Substitutions in an antibody Fv directed at an archaeal lipoate–protein ligase

The target was an archaeal lipoate–protein ligase, with the sequence: MKIGIYEYKAKKGLIRATVSLFDDSIEVKITGDFLIFPEDMVWELENSLRGIKPEEELISRKVEEVLSNATMIGCTVDDFKKTIIGALREVVP

The starting Fv, numbered sequentially along each chain, was: VH: QVQLVQSGAEVKKPGASVKVSCKAFGYDFTKPYMHWVRQAPGQGLEWVGWIIPSSGATKYAQKFQGRVTMTRDTSISTAYMELSRLRSDDTAVYYCAREGSRIGYTLTFVWGQGTMVTVSS VL: DIQMTQSPSSVSASVGDRVTIACRASQDIYIFLNWYQQRPGKAPQLLIYAANKLKSGVPSRFSGSGSGTDFTLTINSLQPEDFATYYCQQDIIFLLTFGGGTKLEIK

Co-folded model of the target and the binder:
């Protein structure tokens, strides 16, 4: 199992993604200090990414689908995409 | 406000099965992972596995593969752990633990009160 | 998997002593290390998170340090209520991986 970590400084906050790579699937853990409503959207995002293939376009679509239902202050859907993909690139050249 | 309440103590014979329940209060049961952790008398904490309540997906520690089954009933916000083919070294307190919030770098697991399972002949 | 190695397995100490407990991870876990206190018959209680941050309500005599693979819990001026078992736990992945524990006993 390989682990990649990436932090991204959003306009108002810090987003950190930890990507765990297993054979051909990933898990993503989201931490940091950011404003998202409802807050349980973070768990929903993590759950949607669990076990998917390590593919940037697939990750981008999942992030967009989940977070389109959330309100964010000082950060954007793109900030989360960049953070997660940055972490993925640490384990998938 | 957030609380996990587990079923009562059980005494079992070797070879039997036990099913421990964990009822959740005060949050959306379907979102966070539910973990199961055990602790034999005088021993350390040992992770058994997790379940994602929304999907029912599970992951078990290799030591328990083939003997543990984790399930849930989302209509009553309850997680279950069933351990079969019990042996005396399965005697332990079994805890459910909900994953905590990750926002603000604060990760605070919410633990159930524990369920003592005694396996004796 | 990430292995957590904790030392010593037990410590005998007196009220007022300083105690240090070590935890080592098998790979880099950055600052994602928690410390728990467990009294007999009770579930573990979070003491320190993110290696060095005290949970609300935890006395300032507790401190944590370290990053990467090597971490330390320090208790300054032990009190009677501090005699318990202490666990480190990695928080970088979704597995709950605990150290073997350190039992702190009154001398």
């Amino acid at each position: 199992m390989k682990i990649g970590i990436y932090e991204y400084k959003a306009k108002k906050g810090l987003i950190r993604a930890t990507v765990s790579l297993f054979d051909d699937s990933i898990e993503v853990k989201i931490t940091g200090d950011f404003l998202i409503f409802p807050e349980d959207m973070v768990w929903e995002l993590e759950n949607s990414l669990r076990g998917i293939k390590p593919e940037e376009e697939l990750i981008s679509r999942k992030v967009e689908e989940v977070l389109s239902n959330a309100t964010m202050i000082g950060c954007t859907v793109d900030d989360f995409k960049k953070t997660i993909i940055g972490a993925l690139r640490e384990v998938v050249p | 406000q957030v609380q996990l309440v587990q079923s009562g103590a059980e005494v079992k014979k070797p070879g039997a099965s036990v099913k421990v329940s964990c009822k959740a209060f005060g949050y959306d049961f379907t979102k966070p992972y539910m973990h199961w952790v055990r602790q034999a008398p005088g021993q350390g904490l040992e992770w058994v596995g997790w379940i994602i309540p929304s999907s029912g997906a599970t992951k078990y520690a290799q030591k328990f593969q083939g003997r543990v089954t984790m399930t849930r009933d989302t209509s009553i916000s309850t997680a279950y752990m069933e351990l079969s083919r019990l042996r005396s070294d399965d005697t332990a307190v079994y805890y459910c633990a909900r994953e905590g919030s990750r926002i603000g770098y604060t990760l605070t697991f919410v633990w159930g009160q524990g369920t003592m399972v005694t396996v004796s002949s | 998997d990430i292995q957590m190695t904790q030392s010593p397995s037990s410590v005998s100490a007196s009220v007022g002593d300083r105690v240090t407990i070590a935890c080592r991870a098998s790979q880099d876990i950055y600052i994602f290390l928690n410390w728990y206190q467990q009294r007999p018959g009770k579930a573990p209680q979070l003491l320190i998170y993110a290696a060095n941050k005290l949970k609300s309500g935890v006395p300032s005599r507790f401190s944590g340090s370290g990053s990467g693979t090597d971490f330390t819990l320090t208790i300054n001026s032990l009190q009677p209520e501090d005699f318990a078992t202490y666990y480190c736990q990695q928080d970088i992945i979704f597995l709950l991986t605990f150290g073997g524990g350190t039992k702190l006993e009154i001398k």

Every structure and binding effect described here was predicted by computation, not measured.

In the first trial, VH Lys31→Asn + VH Ile52→Leu was predicted to favor binding. VH Asn31 lay against target Asp40 and Trp43, as the lysine had, while VH Leu52 stayed on target Asn47 but left Arg50. Nearby, VH Tyr33 and Ser101 gained hydrogen bonds to target Glu46 and Glu39, respectively. The pair may have seated the loops better along this acidic helix, although neither substitution could be credited alone. Both were carried forward, and the variant became the parent.

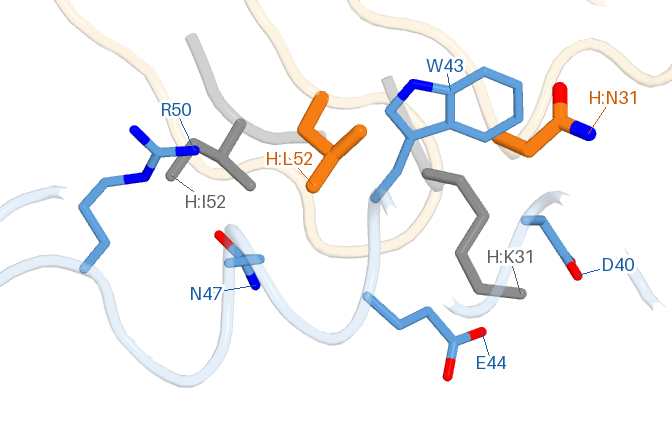
VH Lys31→Asn + VH Ile52→Leu near target Asp40, Trp43, Asn47 and Arg50, with old side chains gray, new ones orange and target residues blue. In every panel, a dashed line is a polar contact in that particular model; some don't hold up in repeat predictions, and the text doesn't count them.

With VH Asn31→Ser + VH Ala57→Ser, predicted affinity was maintained. VH Ser31 kept the packing against target Asp40 and Trp43 and added a hydrogen bond to Asp40, while VH residue 57 only grazed target Asn47 in either form. One small polar side chain apparently stood in for another at VH position 31. The parent was kept.

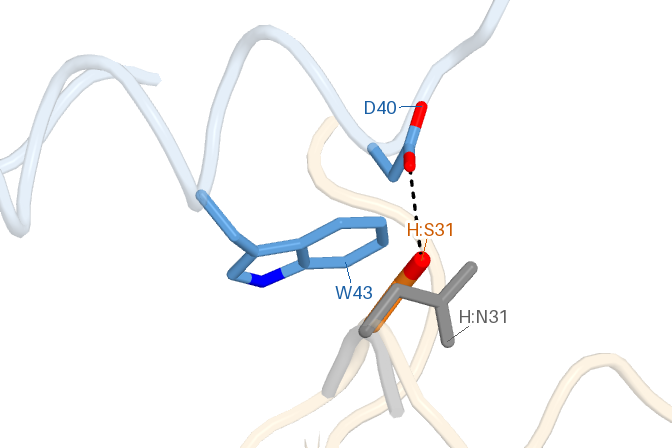
VH Asn31→Ser beside target Asp40 and Trp43.

VH Asn31→Val + VH Leu52→Phe pushed computed binding essentially nowhere. The valine retained target Trp43 but lost Asp40, and the phenylalanine met Trp43 where the leucine had met Asn47. Added nonpolar contact with the indole ring may have offset the loss of the polar neighbors. Neither substitution was adopted.

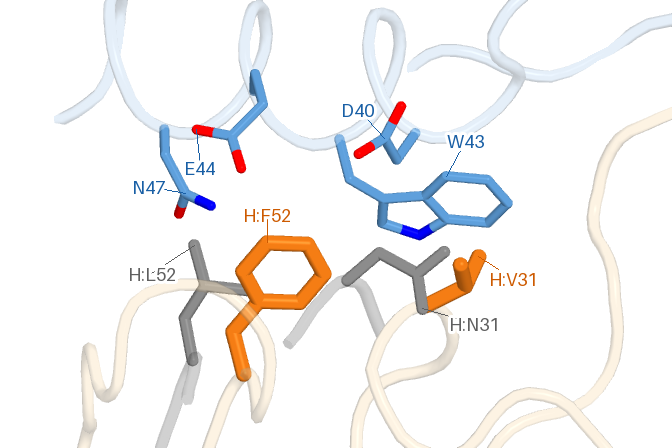
VH Asn31→Val + VH Leu52→Phe with target Asp40, Trp43 and Asn47.

The modelled complex bearing VL Ile93→Glu was likely looser than that of the parent. The backbone hydrogen bond to target Lys29 and the contact with Met1 survived, but packing against target Ile3 did not. A carboxylate is costly to withdraw from water and probably made a poor neighbor for this hydrophobic strand residue. A regained salt bridge between VL Asp91 and target Lys29 did not make up the difference.

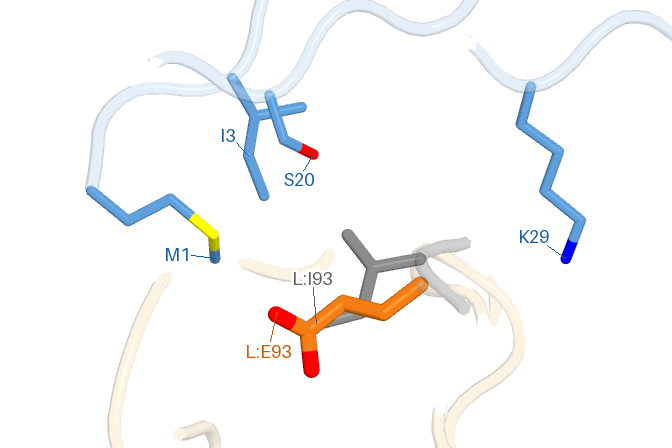
VL Ile93→Glu near target Met1, Ile3 and Lys29.

By the model's reckoning, VH Gly100→Gln + VH Arg102→Lys gave a weaker binder than the parent. The lysine preserved the arginine's salt bridge to target Glu46 and its hydrogen bond to the Ile30 backbone, but its packing moved from Lys29 and Thr31 on the strand to Glu39, Val42 and Trp43 on the helix. The glutamine found no lasting partner, whereas the glycine had brushed target Trp43. Losing either the flat guanidinium group or the glycine's flexibility could have been responsible.

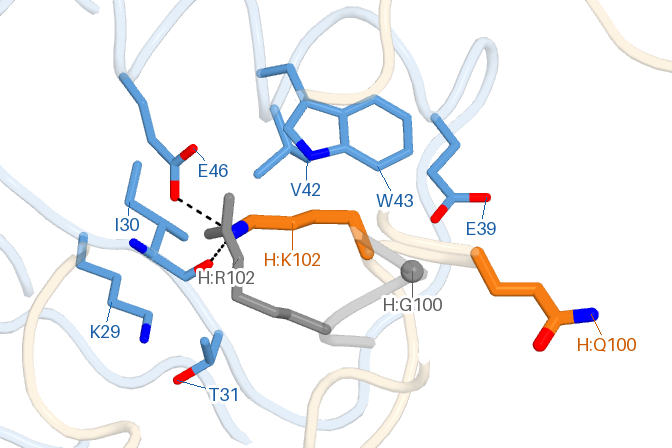
VH Gly100→Gln + VH Arg102→Lys among target Lys29, Ile30, Thr31, Trp43 and Glu46.

VL Phe94→Ala, in CDR-L3, was predicted to disfavor binding strongly. The phenyl ring had spanned target Glu27, Val28 and Lys29 on the strand and also reached Glu46 and Arg50. Alanine offered only a backbone hydrogen bond to Glu27. The Fv shifted, and VH Asn31 and Tyr33 came away from target Trp43, suggesting that the ring helped to position both chains.

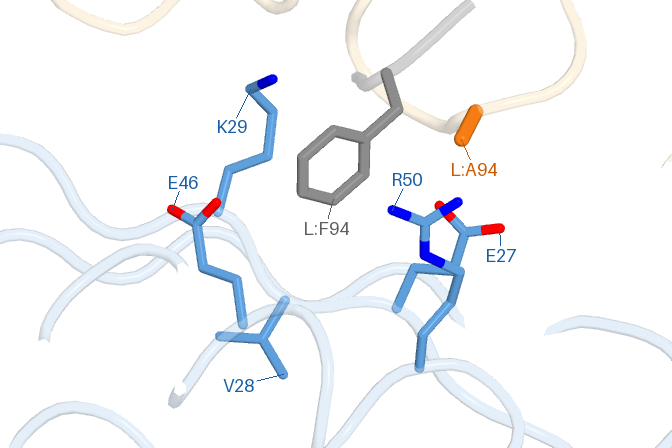
VL Phe94→Ala facing target Glu27, Val28, Lys29, Glu46 and Arg50.

For the VH Trp50→Glu + VL Phe94→Arg variant, computed affinity decreased. Both new residues formed salt bridges: VH Glu50 with target Arg50, on which the tryptophan had rested, and VL Arg94 with target Glu46. However, the phenylalanine's packing against target Glu27 and Val28 disappeared, as did the hydrogen bond from VH Tyr33 to target Glu46. Ion pairs must compete with water, and here they seemed a poor exchange for aromatic packing.

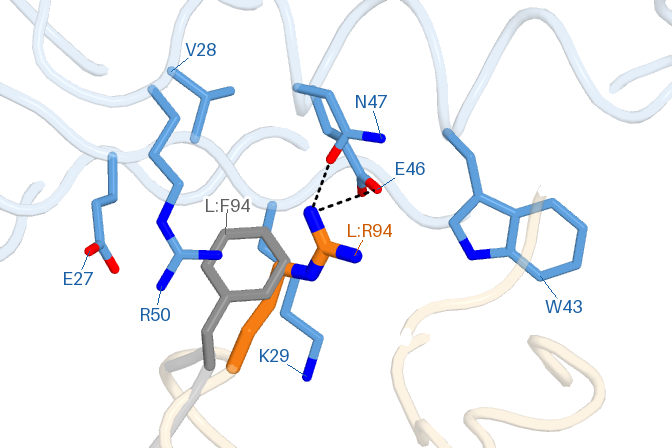
VL Phe94→Arg with target Glu27, Lys29, Glu46 and Asn47.

VH Arg102→Thr pushed predicted binding downward. Threonine only skimmed the surface where arginine had lain along target Lys29 and Thr31, bonded to the Ile30 backbone and paired with Glu46. This single substitution indicated that a long, positive side chain linking strand and helix was worth having, even close to the like charge of target Lys29.

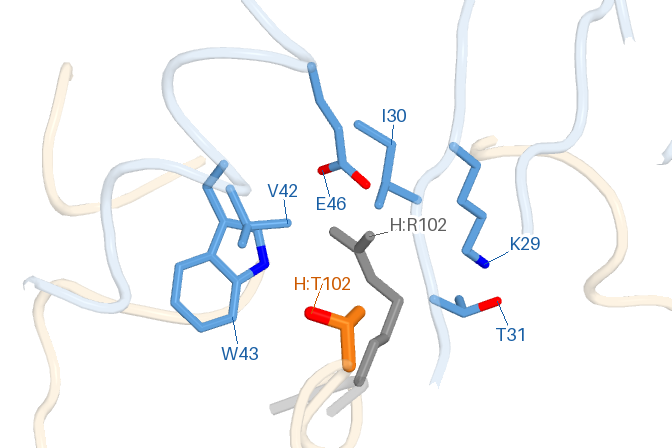
VH Arg102→Thr near target Lys29, Ile30, Thr31 and Glu46.

With VL Ile92→Asp, the complex was expected to be far looser than with the parent. The isoleucine had rested on target Ile3 and Thr18, on the face of the sheet. The variant could not be placed reliably on the target, so its contacts were unknown. A plausible inference was that a short, charged side chain could not serve this largely nonpolar patch.

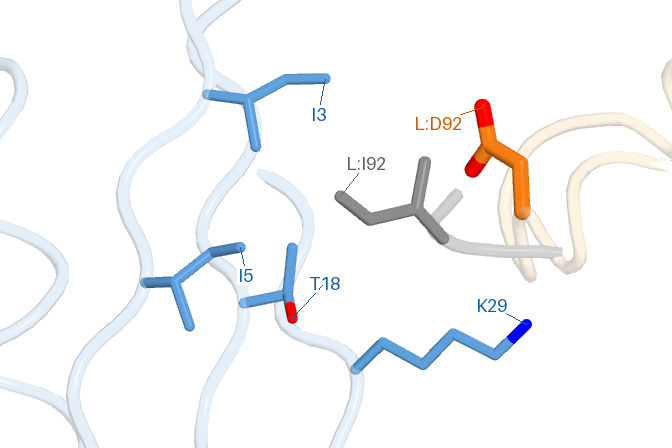
VL Ile92→Asp, with the variant laid onto the parent's pose, near target Ile3, Ile5 and Thr18.

The model rated VH Tyr33→Trp + VH Ile103→Arg a much weaker binder than the parent. The tyrosine had touched target Trp43 and hydrogen-bonded to Glu46 and Arg50, whereas the tryptophan merely leaned on Arg50. VH Arg103 gave up the isoleucine's packing against target Phe34 and Glu39 without finding a stable replacement, and VH Asn31 lost its contacts with the helix. Both CDR-H1 and CDR-H3 were thus disturbed, and their shares of the loss could not be separated.

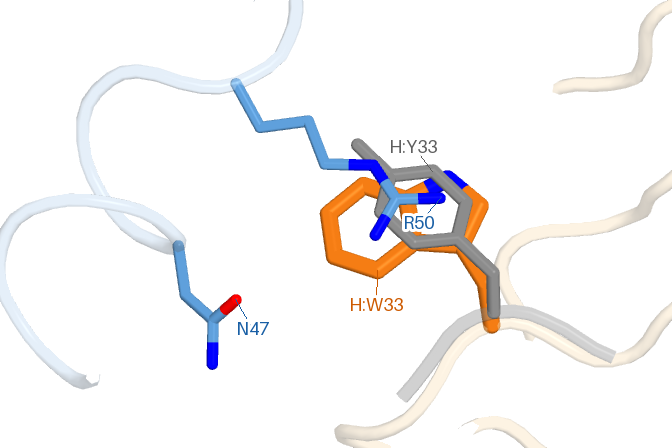
VH Tyr33→Trp, with the parent laid onto the new pose, beside target Asn47 and Arg50.

VH Asn31→Val + VH Ile103→Arg disfavored binding in the prediction. The valine kept contact with target Asp40 and Trp43, but the arginine hardly engaged the stretch from target Gly32 to Leu35, where isoleucine had packed against Phe34. Because VH Val31 had been tolerated in the third trial, the loss of the branched hydrophobic residue at VH position 103 was the likelier cause.

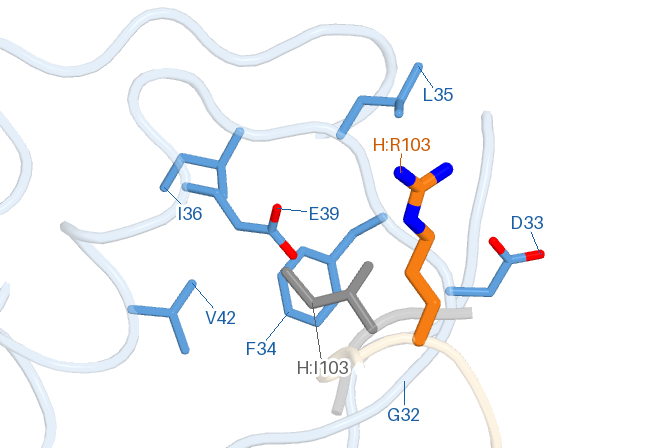
VH Ile103→Arg near target Gly32, Asp33, Phe34 and Glu39.

The modelled affinity of the VH Asn31→Lys + VH Tyr105→Phe variant decreased. The lysine added contacts with target Glu44 and Asn47, and the phenylalanine extended the tyrosine's footprint on Gly32 and Asp33 to Leu14, Arg16 and Thr31. These local gains did not explain the result. The cost may have arisen elsewhere, since VH Tyr33 lost target Trp43 and Glu46, and VH Lys59 lost its salt bridge to target Glu27.

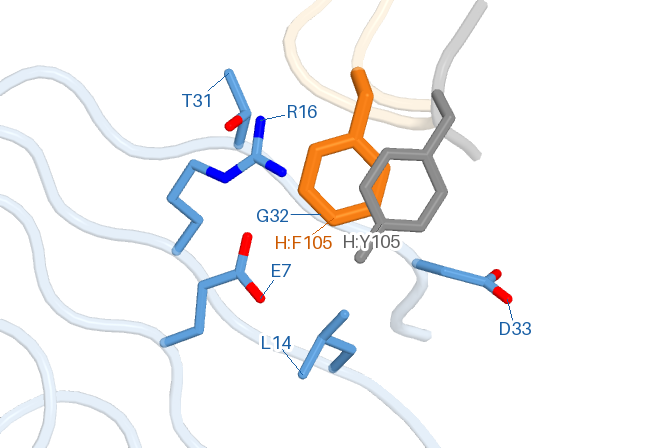
VH Tyr105→Phe with target Leu14, Arg16, Thr31, Gly32 and Asp33.

VH Tyr33→Arg pushed computed binding upward. In place of the tyrosine's contacts with target Trp43, Glu46 and Arg50, the arginine formed a salt bridge with Glu27, taking over from VH Lys59. VH Asn31 also gained hydrogen bonds to target Asp40 and Asn47, and VL Tyr30 gained one to target Glu7. Together these apparently outweighed the closeness of the new positive charge to target Arg50. This variant became the parent.

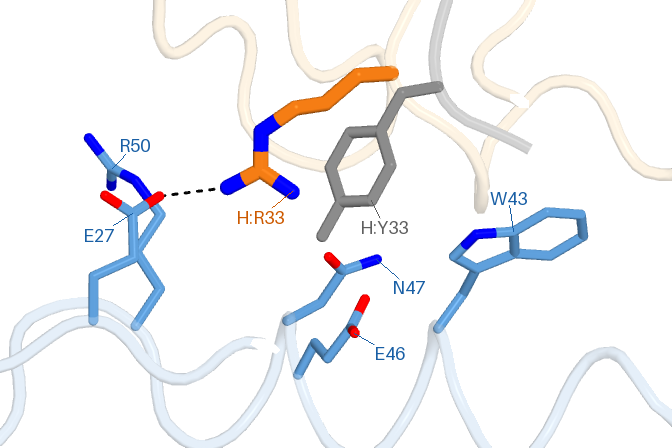
VH Tyr33→Arg among target Glu27, Trp43, Glu46 and Arg50.

The complex bearing VH Ile103→Leu + VL Phe94→Asp was predicted to be far looser than that of the new parent. The leucine did not sustain the isoleucine's contacts with target Phe34 and Val42. The aspartate paired with target Arg50, but it removed the ring's packing and put a negative charge beside target Glu27, whose salt bridge with VH Arg33 broke. The earlier replacements of VL Phe94 suggested that losing the ring mattered, although the leucine may also have contributed.

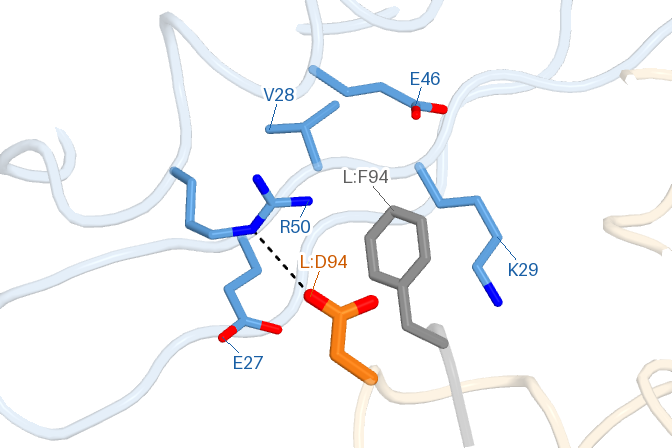
VL Phe94→Asp near target Glu27, Lys29, Glu46 and Arg50.

By the model's estimate, VH Leu52→Ile + VH Tyr105→Trp made about as good a binder as the parent. Either isomer at VH position 52 touched target Asn47. The tyrosine had no persistent contact in this parent, whereas the tryptophan covered target Leu14, Arg16, Thr31 and Gly32 and made a main-chain hydrogen bond with Gly32. As with phenylalanine, a broader footprint here brought no evident benefit, and the parent was retained.

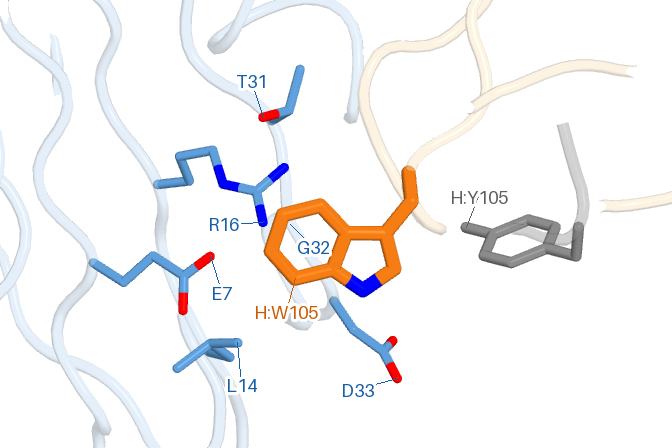
VH Tyr105→Trp, with the parent laid onto the new pose, beside target Leu14, Arg16, Thr31 and Gly32.

VH Gly104→Tyr + VL Ile93→Thr was computed to favor binding. The tyrosine lost the glycine's main-chain hydrogen bond to target Gly32 and only brushed Asp33. The threonine traded packing against target Thr18, Ser20 and Glu27 through Lys29 for contact with Ile3 and a backbone hydrogen bond to Lys29. Elsewhere, VH Arg98 settled against target Trp43. These contacts did not clearly account for the gain, and neither substitution was tested alone. Both were carried forward.

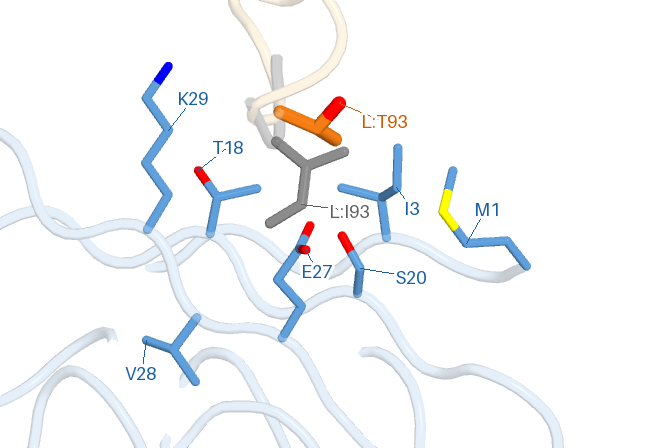
VL Ile93→Thr near target Ile3, Thr18, Ser20 and Lys29.

That variant was the best of the series and was predicted to bind far better than the starting Fv. It carried VH Lys31→Asn + VH Tyr33→Arg + VH Ile52→Leu + VH Gly104→Tyr + VL Ile93→Thr, and its interface was modelled with confidence.

Its sequence was: VH: QVQLVQSGAEVKKPGASVKVSCKAFGYDFTNPRMHWVRQAPGQGLEWVGWILPSSGATKYAQKFQGRVTMTRDTSISTAYMELSRLRSDDTAVYYCAREGSRIYYTLTFVWGQGTMVTVSS VL: DIQMTQSPSSVSASVGDRVTIACRASQDIYIFLNWYQQRPGKAPQLLIYAANKLKSGVPSRFSGSGSGTDFTLTINSLQPEDFATYYCQQDITFLLTFGGGTKLEIK

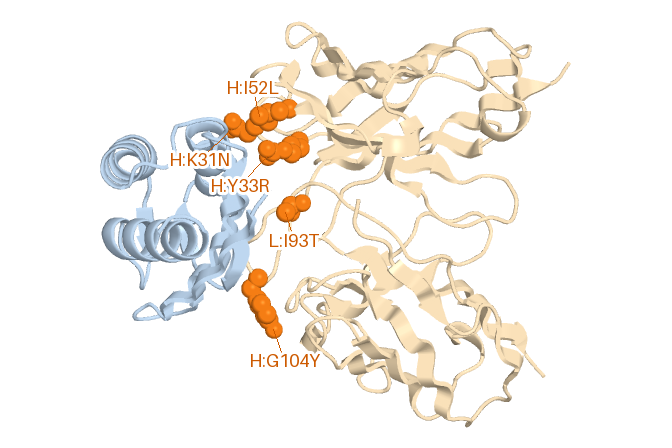
The whole final complex, with the target pale blue, the Fv pale orange and side chains that differ from the start shown as orange spheres.

Overall, the predictions favored a binder that held both the target strand from Glu27 to Gly32 and the helix from Glu39 to Asn47. Single substitutions gave the clearest support for four positions: an aromatic ring at VL 94 spanning strand and helix, a hydrophobic side chain at VL 92 against target Ile3, an arginine at VH 102 reaching target Glu46, and an arginine at VH 33 paired with target Glu27. Paired substitutions gave weaker support for isoleucine at VH 103 against target Phe34, a small uncharged residue at VH 31 beside target Asp40 and Trp43, and threonine at VL 93 together with tyrosine at VH 104. VH 52 appeared to accept several hydrophobic side chains.

The predictions argued against acidic residues at VL 92 to 94, against a small side chain at VL 94 or VH 102, and probably against arginine at VH 103. Extra contacts at VH 105 offered no clear advantage. A new salt bridge accompanied better predicted binding when the ring of VL Phe94 stayed in place, but never made up for its removal.